# Binding an exposed strand of a cysteine protease

An exposed β-strand poses a chemical problem: its backbone already hydrogen-bonds with water, so a partner must replace those bonds while accommodating the neighboring side chains. The target here, a cysteine protease, presents such a strand, bearing both charged and aromatic groups.

Target sequence: MNKCNKVFQDSFGKKGTCVTACIASLLQIDFNEVPRFIDLVEGIEPYQEKANEFYRLIFGFLNDNGYAMARYHYGNKDEYLPFHSDENFFYIVCGTSKRGNDHAVIYNNGFPYHDPHGDDGFVSDPFVAEVIYKVSE

Starting minibinder, 67 residues: MKRKFKFIEIYKNSIIFTNSNGEEIELTLEEVKELLKENGFDGTDDPKDPKFVLDVHKLYVKLFKEK

Backbone model:
């Protein structure tokens, strides 16, 4: 995405809505127009099934709105680095917050840009970059 | 019944394409680069270039769209 509207999460901790806020930011829509994915998977066990359903809901919302996602996995230090371009390129980066939990933030062109938490803590040890792009029409 | 959705997983040496029926195709990065050339995508081979993601998506549509 080449535009980003900074949208903040409204819930924190294990029920943190950082992904909902990131998607709203990249699609440039209101926070309330994006499903609260973390709430929709509450109570699903085991964790692997919860994670599978979480992403299934995200992919479904994106596909239904004319978008898709490509997930770039970080690995060892010789693997993919954050993206670089001469133009704005906004994407989601997931990693570990200063609070010790998984967290999603927005990078622009390889640099931290927006932390939906609001404290600009961003993440360490990023493990995936999630690129949303328009596919309908 | 659970709907399945399209998405792409990109790893160091492979790309996994998943279609709306839950079917997966895993290709090596080199196979994807060759398919891109064969299908007229003469842009970038660099996975860090945003254009690569768009070209891979268009390739994905060709691989799954029509059955």
């Amino acid at each position: 995405m080449n535009k980003c509207n900074k949208v903040f999460q409204d819930s924190f901790g294990k029920k943190g809505t950082c992904v909902t806020a990131c998607i709203a930011s990249l699609l440039q829509i209101d926070f309330n127009e994006v499903p609260r994915f973390i709430d929709l998977v509450e109570g699903i066990e085991p964790y692997q099934e919860k994670a599978n359903e979480f992403y299934r809901l995200i992919f479904g919302f994106l596909n239904d709105n004319g978008y898709a996602m490509a997930r770039y996995h970080y690995g060892n230090k010789d693997e993919y680095l954050p993206f670089h371009s001469d133009e704005n390129f906004f994407y989601i980066v997931c990693g570990t917050s200063k609070r010790g939990n998984d967290h999603a933030v927005i990078y622009n062109n390889g640099f931290p840009y927006h932390d939906p938490h609001g404290d600009d803590g961003f993440v360490s040890d990023p493990f995936v970059a999630e690129v949303i792009y328009k596919v309908s029409e | 019944m659970k709907r399945k959705f399209k998405f792409i997983e990109i790893y160091k040496n492979s790309i996994i394409f998943t279609n709306s029926n839950g079917e997966e195709i895993e290709l090596t990065l080199e196979e994807v680069k060759e398919l891109l050339k064969e299908n007229g995508f003469d842009g970038t081979d660099d996975p860090k270039d945003p254009k690569f993601v768009l070209d891979v998506h268009k390739l994905y549509v060709k691989l799954f769209k029509e059955k």

All structures and outcomes here come from computer prediction, with no laboratory measurement behind them.

The binder's first strand pairs with target residues 69–73, while a loop and its second helix lie against target Y72, F89 and Y133. Each trial alters the parent sequence, meaning the best design so far.

## The paired strands

Trial 1. Binder E9 forms a salt bridge with target R71 and a hydrogen bond with target H73. What does E9K do?

Prediction: The modelled interaction gets far weaker, and no reliable placement emerges. Lysine probably replaces attraction to the arginine with repulsion.

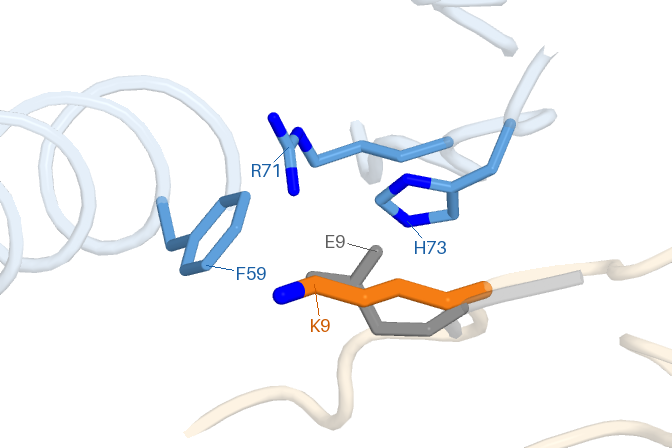
E9K overlaid on the parent's pose, with the old side chain gray, the new one orange, and target F59, R71 and H73 blue. Only one of the repeated predictions is pictured each time, with dashes for its possible hydrogen bonds; some don't hold up in repeat predictions, and the text doesn't count them.

Trial 2. Binder I10 pairs with the backbone of target R71 and H73 and rests against Y72; binder Y11 touches target H73. What follows from I10R with Y11E?

Prediction: The modelled interface deteriorates sharply, leaving the pose uncertain. Charged groups may substitute poorly for this packing.

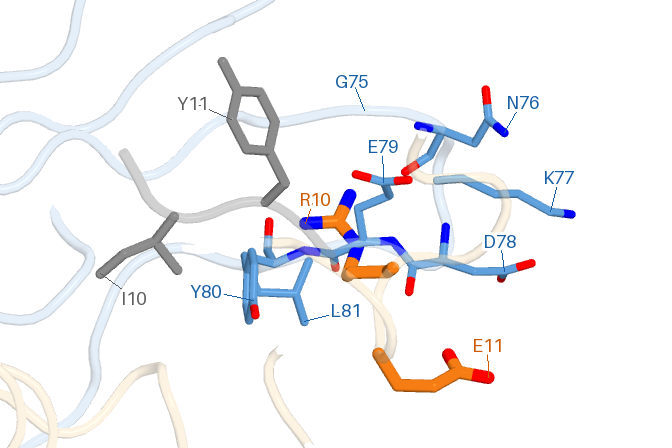
I10R and Y11E overlaid on the parent's pose, near target residues G75 through L81.

Trial 3. How do I10T and Y11H fare at those same contacts?

Prediction: Again the modelled interaction is much weaker, with no dependable pose. Threonine keeps isoleucine's branching, so branching alone seems insufficient, though Y11H may also contribute.

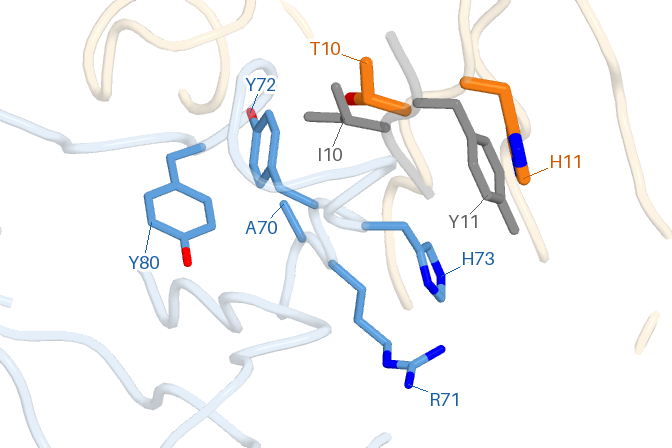
I10T and Y11H beside target R71, Y72 and H73.

Trial 4. Binder E9 engages target R71 and H73, and binder L54 touches target Y133. What do E9D and L54I bring?

Prediction: The modelled interface improves, and both changes enter the parent sequence. D9 keeps the salt bridge and hydrogen bond and adds packing against target H73, while I54 still meets target Y133. Binder I8 loses a backbone bond to target M69. The shorter acid may fit better, but neither change is tested alone.

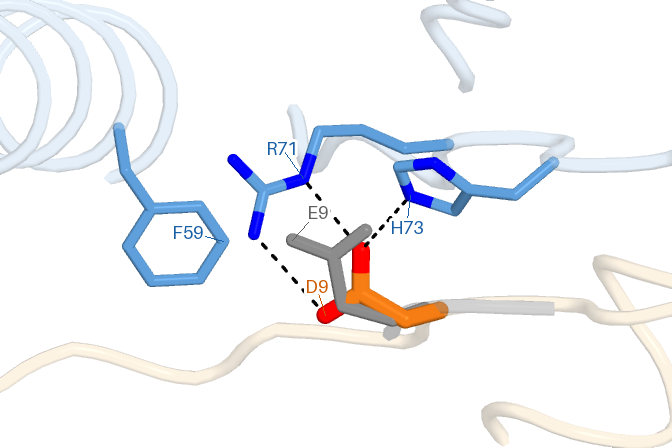
E9D with target F59, R71 and H73.

## The helix and strand faces

Trial 5. Binder V53, on the second helix, touches target Y133. What happens with V53Y?

Prediction: The modelled interaction weakens, although tyrosine also reaches target A70, Y72, P82 and V131. The contacts do not explain the loss; crowding is one possibility.

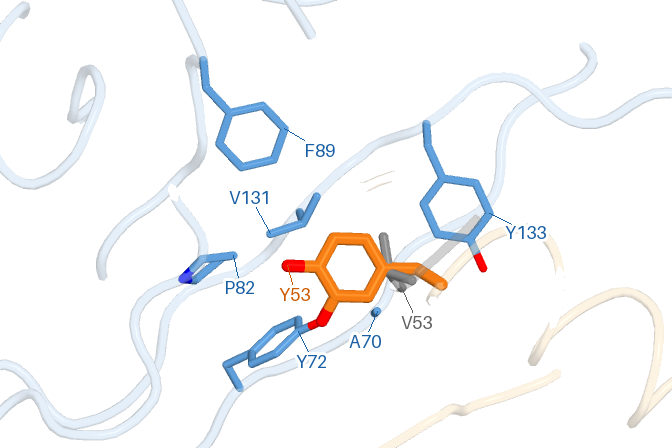
V53Y among target A70, Y72, P82, V131 and Y133.

Trial 6. Binder I10 lies against target Y72 within the paired strands. What is the effect of I10D?

Prediction: A large deterioration leaves the modelled interface unresolved. Aspartate, a poor strand former that is costly to bury, probably cannot replace the hydrophobic contact.

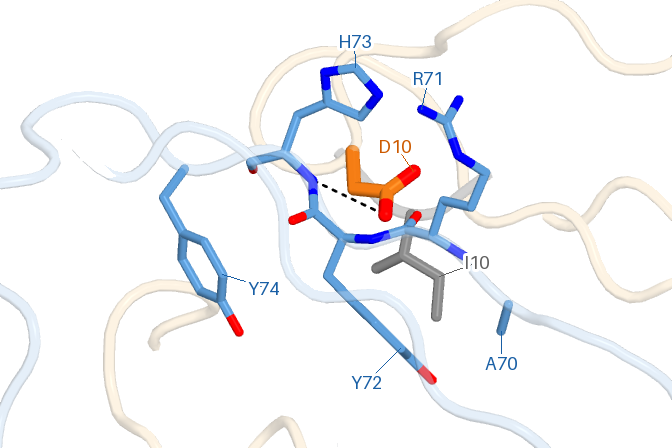
I10D near target R71, Y72 and H73.

Trial 7. Binder I8 bonds to the backbone of target R71, and binder K48 touches target P82 and F83. How does I8R with K48E compare?

Prediction: The modelled interaction is far weaker, without a trustworthy pose. Arginine might disturb strand pairing, or the reversed charge might unsettle the loop.

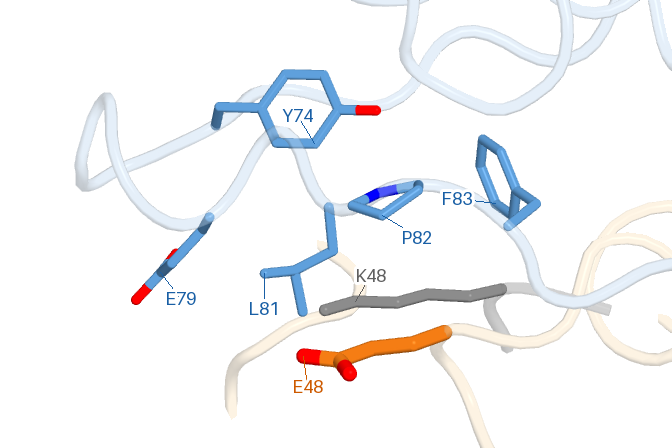
K48E near target E79, P82 and F83.

Trial 8. Binder Y11 and I54 meet target H73 and Y133, respectively. What comes of Y11E with I54A?

Prediction: The modelled interface deteriorates greatly, and the binder cannot be placed with confidence. Reduced packing at both sites is a plausible cause.

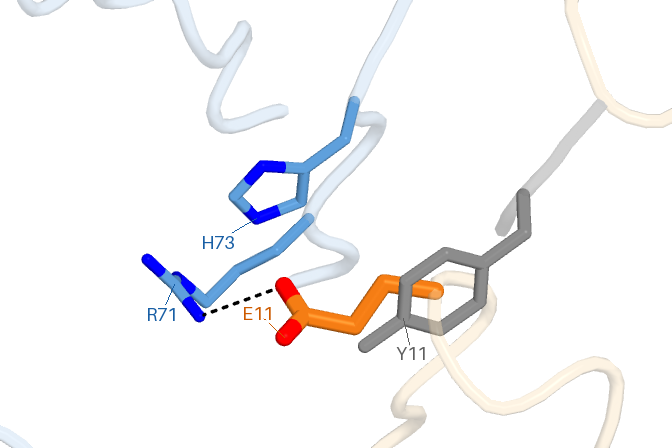
Y11E beside target R71 and H73.

Trial 9. Binder I8 and I10 both pair with target R71, and I10 also meets target Y72 and H73. What about I8V with I10H?

Prediction: The modelled interaction gets much weaker, and its geometry is uncertain. This fits a preference for nonpolar packing at position 10, although I8V could share responsibility.

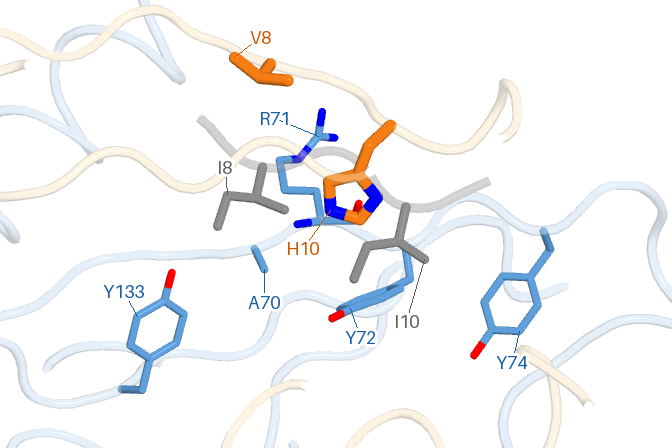
I8V and I10H near target A70, R71 and Y72.

Trial 10. Binder V53 touches target Y133, while binder H57 hydrogen-bonds to that tyrosine and packs against it and target V135. What do V53L and H57R do?

Prediction: The modelled interface deteriorates. L53 adds contacts with target A70 and V131; R57 keeps the packing but loses the hydrogen bond. Either the added bulk or the missing bond could matter.

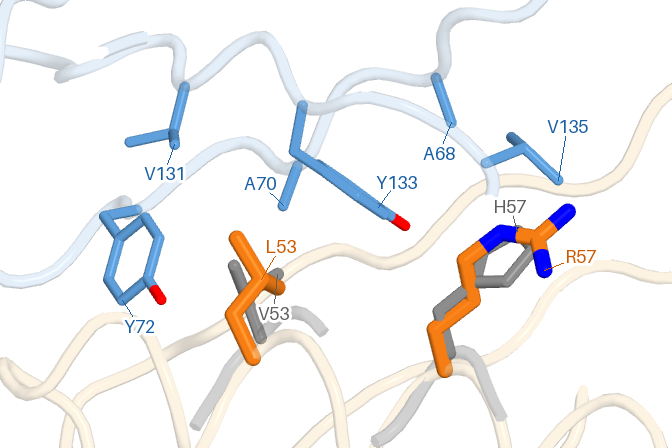
V53L and H57R with target A70, V131, Y133 and V135.

## The target helix and nearby loops

Trial 11. Binder F5 rests on target R56 and F59, and binder V53 on target Y133. How does F5N with V53A fare?

Prediction: A weaker modelled interaction results. N5 still touches target F59 and bonds to the backbone of R56, while A53 meets target Y72 and Y133. Reduced nonpolar surface may be responsible, or repulsion as binder K2 nears target R56.

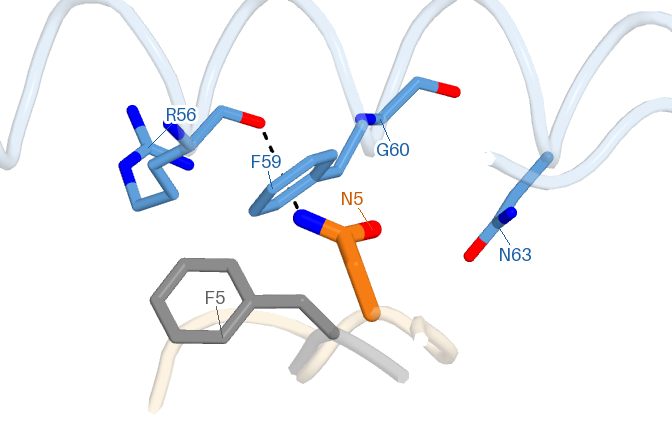
F5N beside target R56, F59 and N63.

Trial 12. Binder F7 lies against target F59 and R71. What follows from F7H?

Prediction: The modelled interaction gets much stronger, and H7 joins the parent sequence. It keeps only the contact with target F59. Binder K2 gains a salt bridge to target E53 but also approaches the like-charged R56. A smaller, more polar ring may suit this spot, though the contacts do not clearly explain so large a gain.

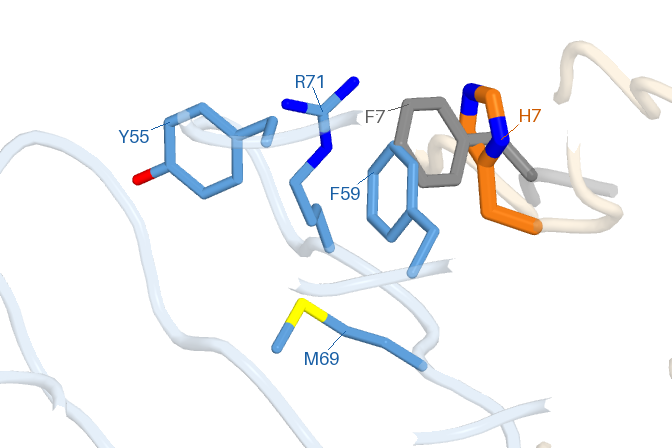
F7H among target Y55, F59, M69 and R71.

Trial 13. Binder K6 packs against target N63 and hydrogen-bonds to it through the backbone. What does K6L do?

Prediction: The modelled interface deteriorates. Leucine only grazes target N63 and A68, and binder K2 loses its salt bridge. The missing backbone bond suggests a shifted strand.

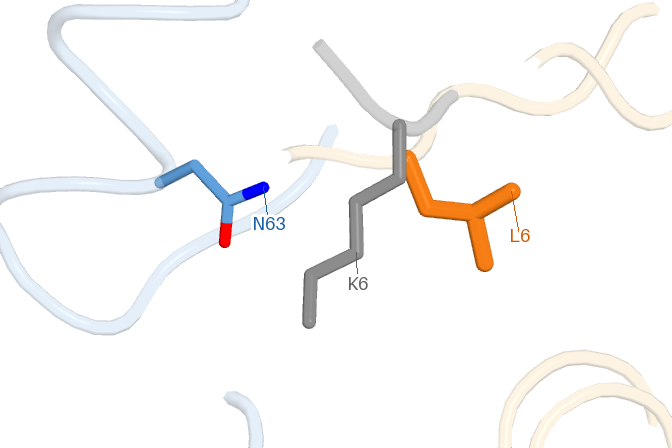
K6L beside target N63.

Trial 14. Binder K6 bonds to target N63; binder K48 bonds to the backbones of target E79 and H84 and touches F83. What happens with K6S and K48F?

Prediction: The modelled interaction strengthens, and both changes are carried forward. S6 keeps the bond to target N63, which binder F5 now also bonds to, though K2's salt bridge disappears. F48 retains the bond to target H84 and nestles against Y72, Y74 and F83. Aromatic packing plausibly helps, but its share cannot be separated from serine's.

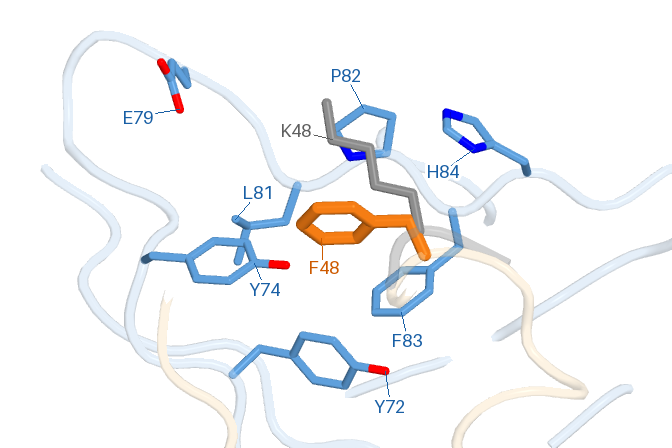
K48F among target Y72, Y74, F83 and H84.

Trial 15. Binder S6 and D46 hydrogen-bond to target N63 and H84, respectively. How do S6D and D46P compare?

Prediction: The modelled interaction gets weaker. D6 keeps its bond and touches target F59, but P46 makes no lasting contact, and binder F48, P50 and V53 each lose some packing. Proline may reshape the loop.

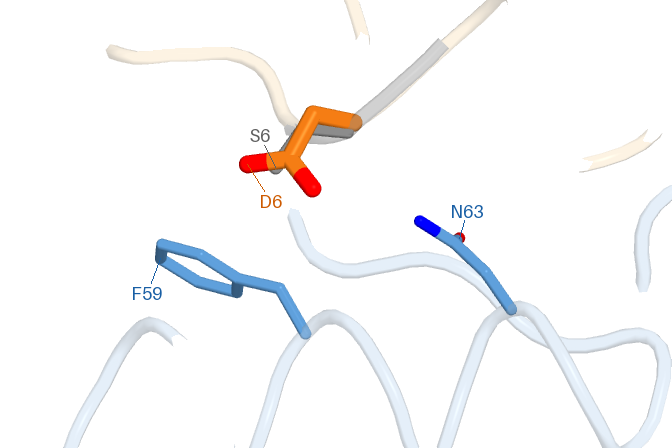
S6D with target F59 and N63.

Trial 16. Binder S6 bonds to target N63, and binder I54 leans on target Y133. What comes of S6I with I54A?

Prediction: The modelled interface deteriorates. Both new residues merely brush those partners, and binder F5 loses target N63 and A68, suggesting a looser fit in both regions.

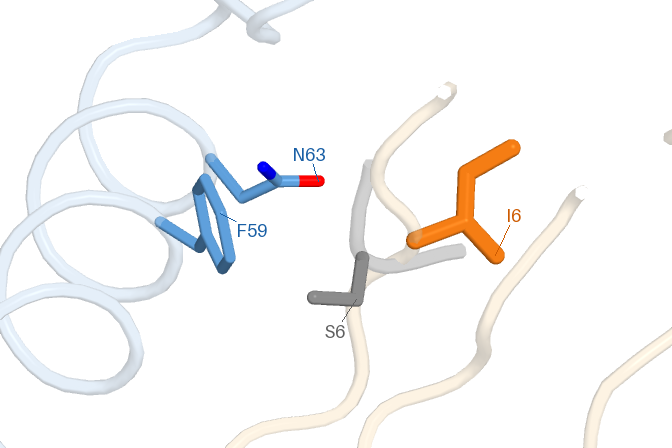
S6I with target F59 and N63.

## The outer surface and interface rim

Trial 17. Binder T28, in the third strand, and K33, in the first helix, have no persistent target contact. What do T28S and K33R do?

Prediction: The modelled interaction is essentially unchanged, and the parent sequence stays. Neither new residue engages the target, which likely explains the result. Binder D46 loses its bond to target H84 without evident cost.

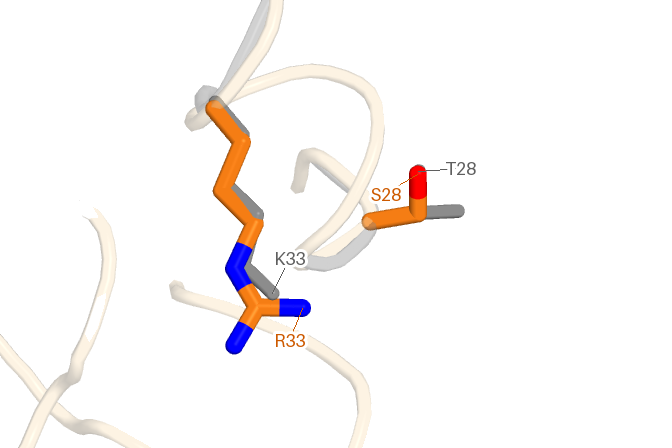
T28S and K33R, with no target residue close enough to draw.

Trial 18. Binder F5 touches target A68 and bonds through its backbone to target N63. What is the effect of F5Y?

Prediction: The modelled interaction weakens. Tyrosine keeps the packing but loses the bond, perhaps because accommodating its hydroxyl moves the backbone.

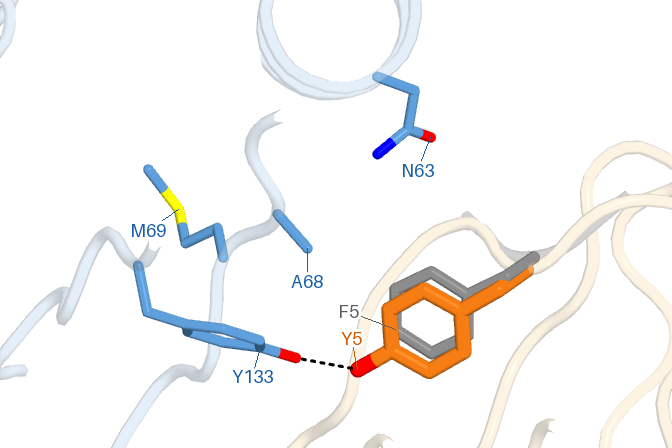
F5Y near target N63, A68 and Y133.

Trial 19. With binder F5 at target N63 and A68, and binder I54 at target Y133, how do F5W and I54F fare?

Prediction: The modelled interface deteriorates severely. W5 shifts to target V135 while F54 stays on Y133; binder D46 and V53 lose target H84 and A70, respectively. The larger side chains may push the surfaces apart.

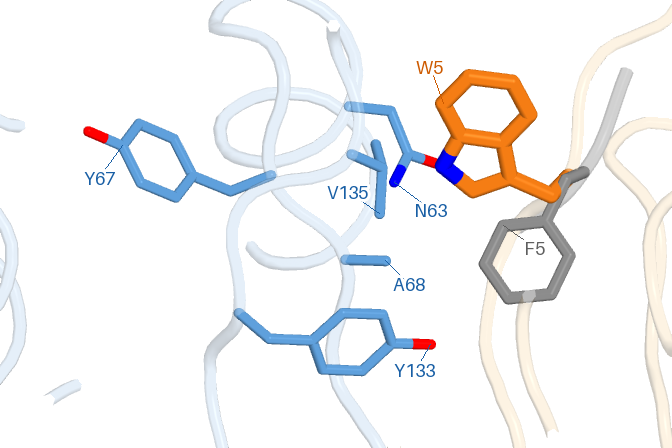
F5W near target N63, A68 and V135.

## What this target wants

The best design comes from trial 14. It carries K6S, F7H, E9D, K48F and L54I, and its confidently modelled interface is much improved over the start.

Final sequence: MKRKFSHIDIYKNSIIFTNSNGEEIELTLEEVKELLKENGFDGTDDPFDPKFVIDVHKLYVKLFKEK

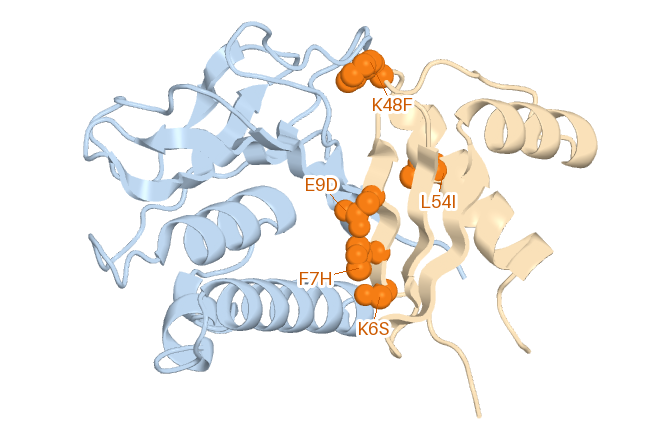
The final complex, with the target pale blue, the binder pale orange and side chains that differ from the start as orange spheres.

The predictions favor a binder strand paired with target M69, R71 and H73, with isoleucines at binder positions 8 and 10, a short acid at 9 and tyrosine at 11. Histidine at 7, against target F59, is the only individually demonstrated gain. Nearby, phenylalanine at 5 and serine at 6 support backbone bonds to target N63.

In the binder's loop and helix, the favored design places aromatic F48 against target Y72, Y74 and F83, and surrounds target Y133 with modest branched side chains at 53 and 54 and a hydrogen-bonding histidine at 57. Several of these preferences rest on paired changes. The predictions disfavor positive charge at 9, polar or charged residues at 10, bulky aliphatic groups at 6, and larger rings at 5 or 53.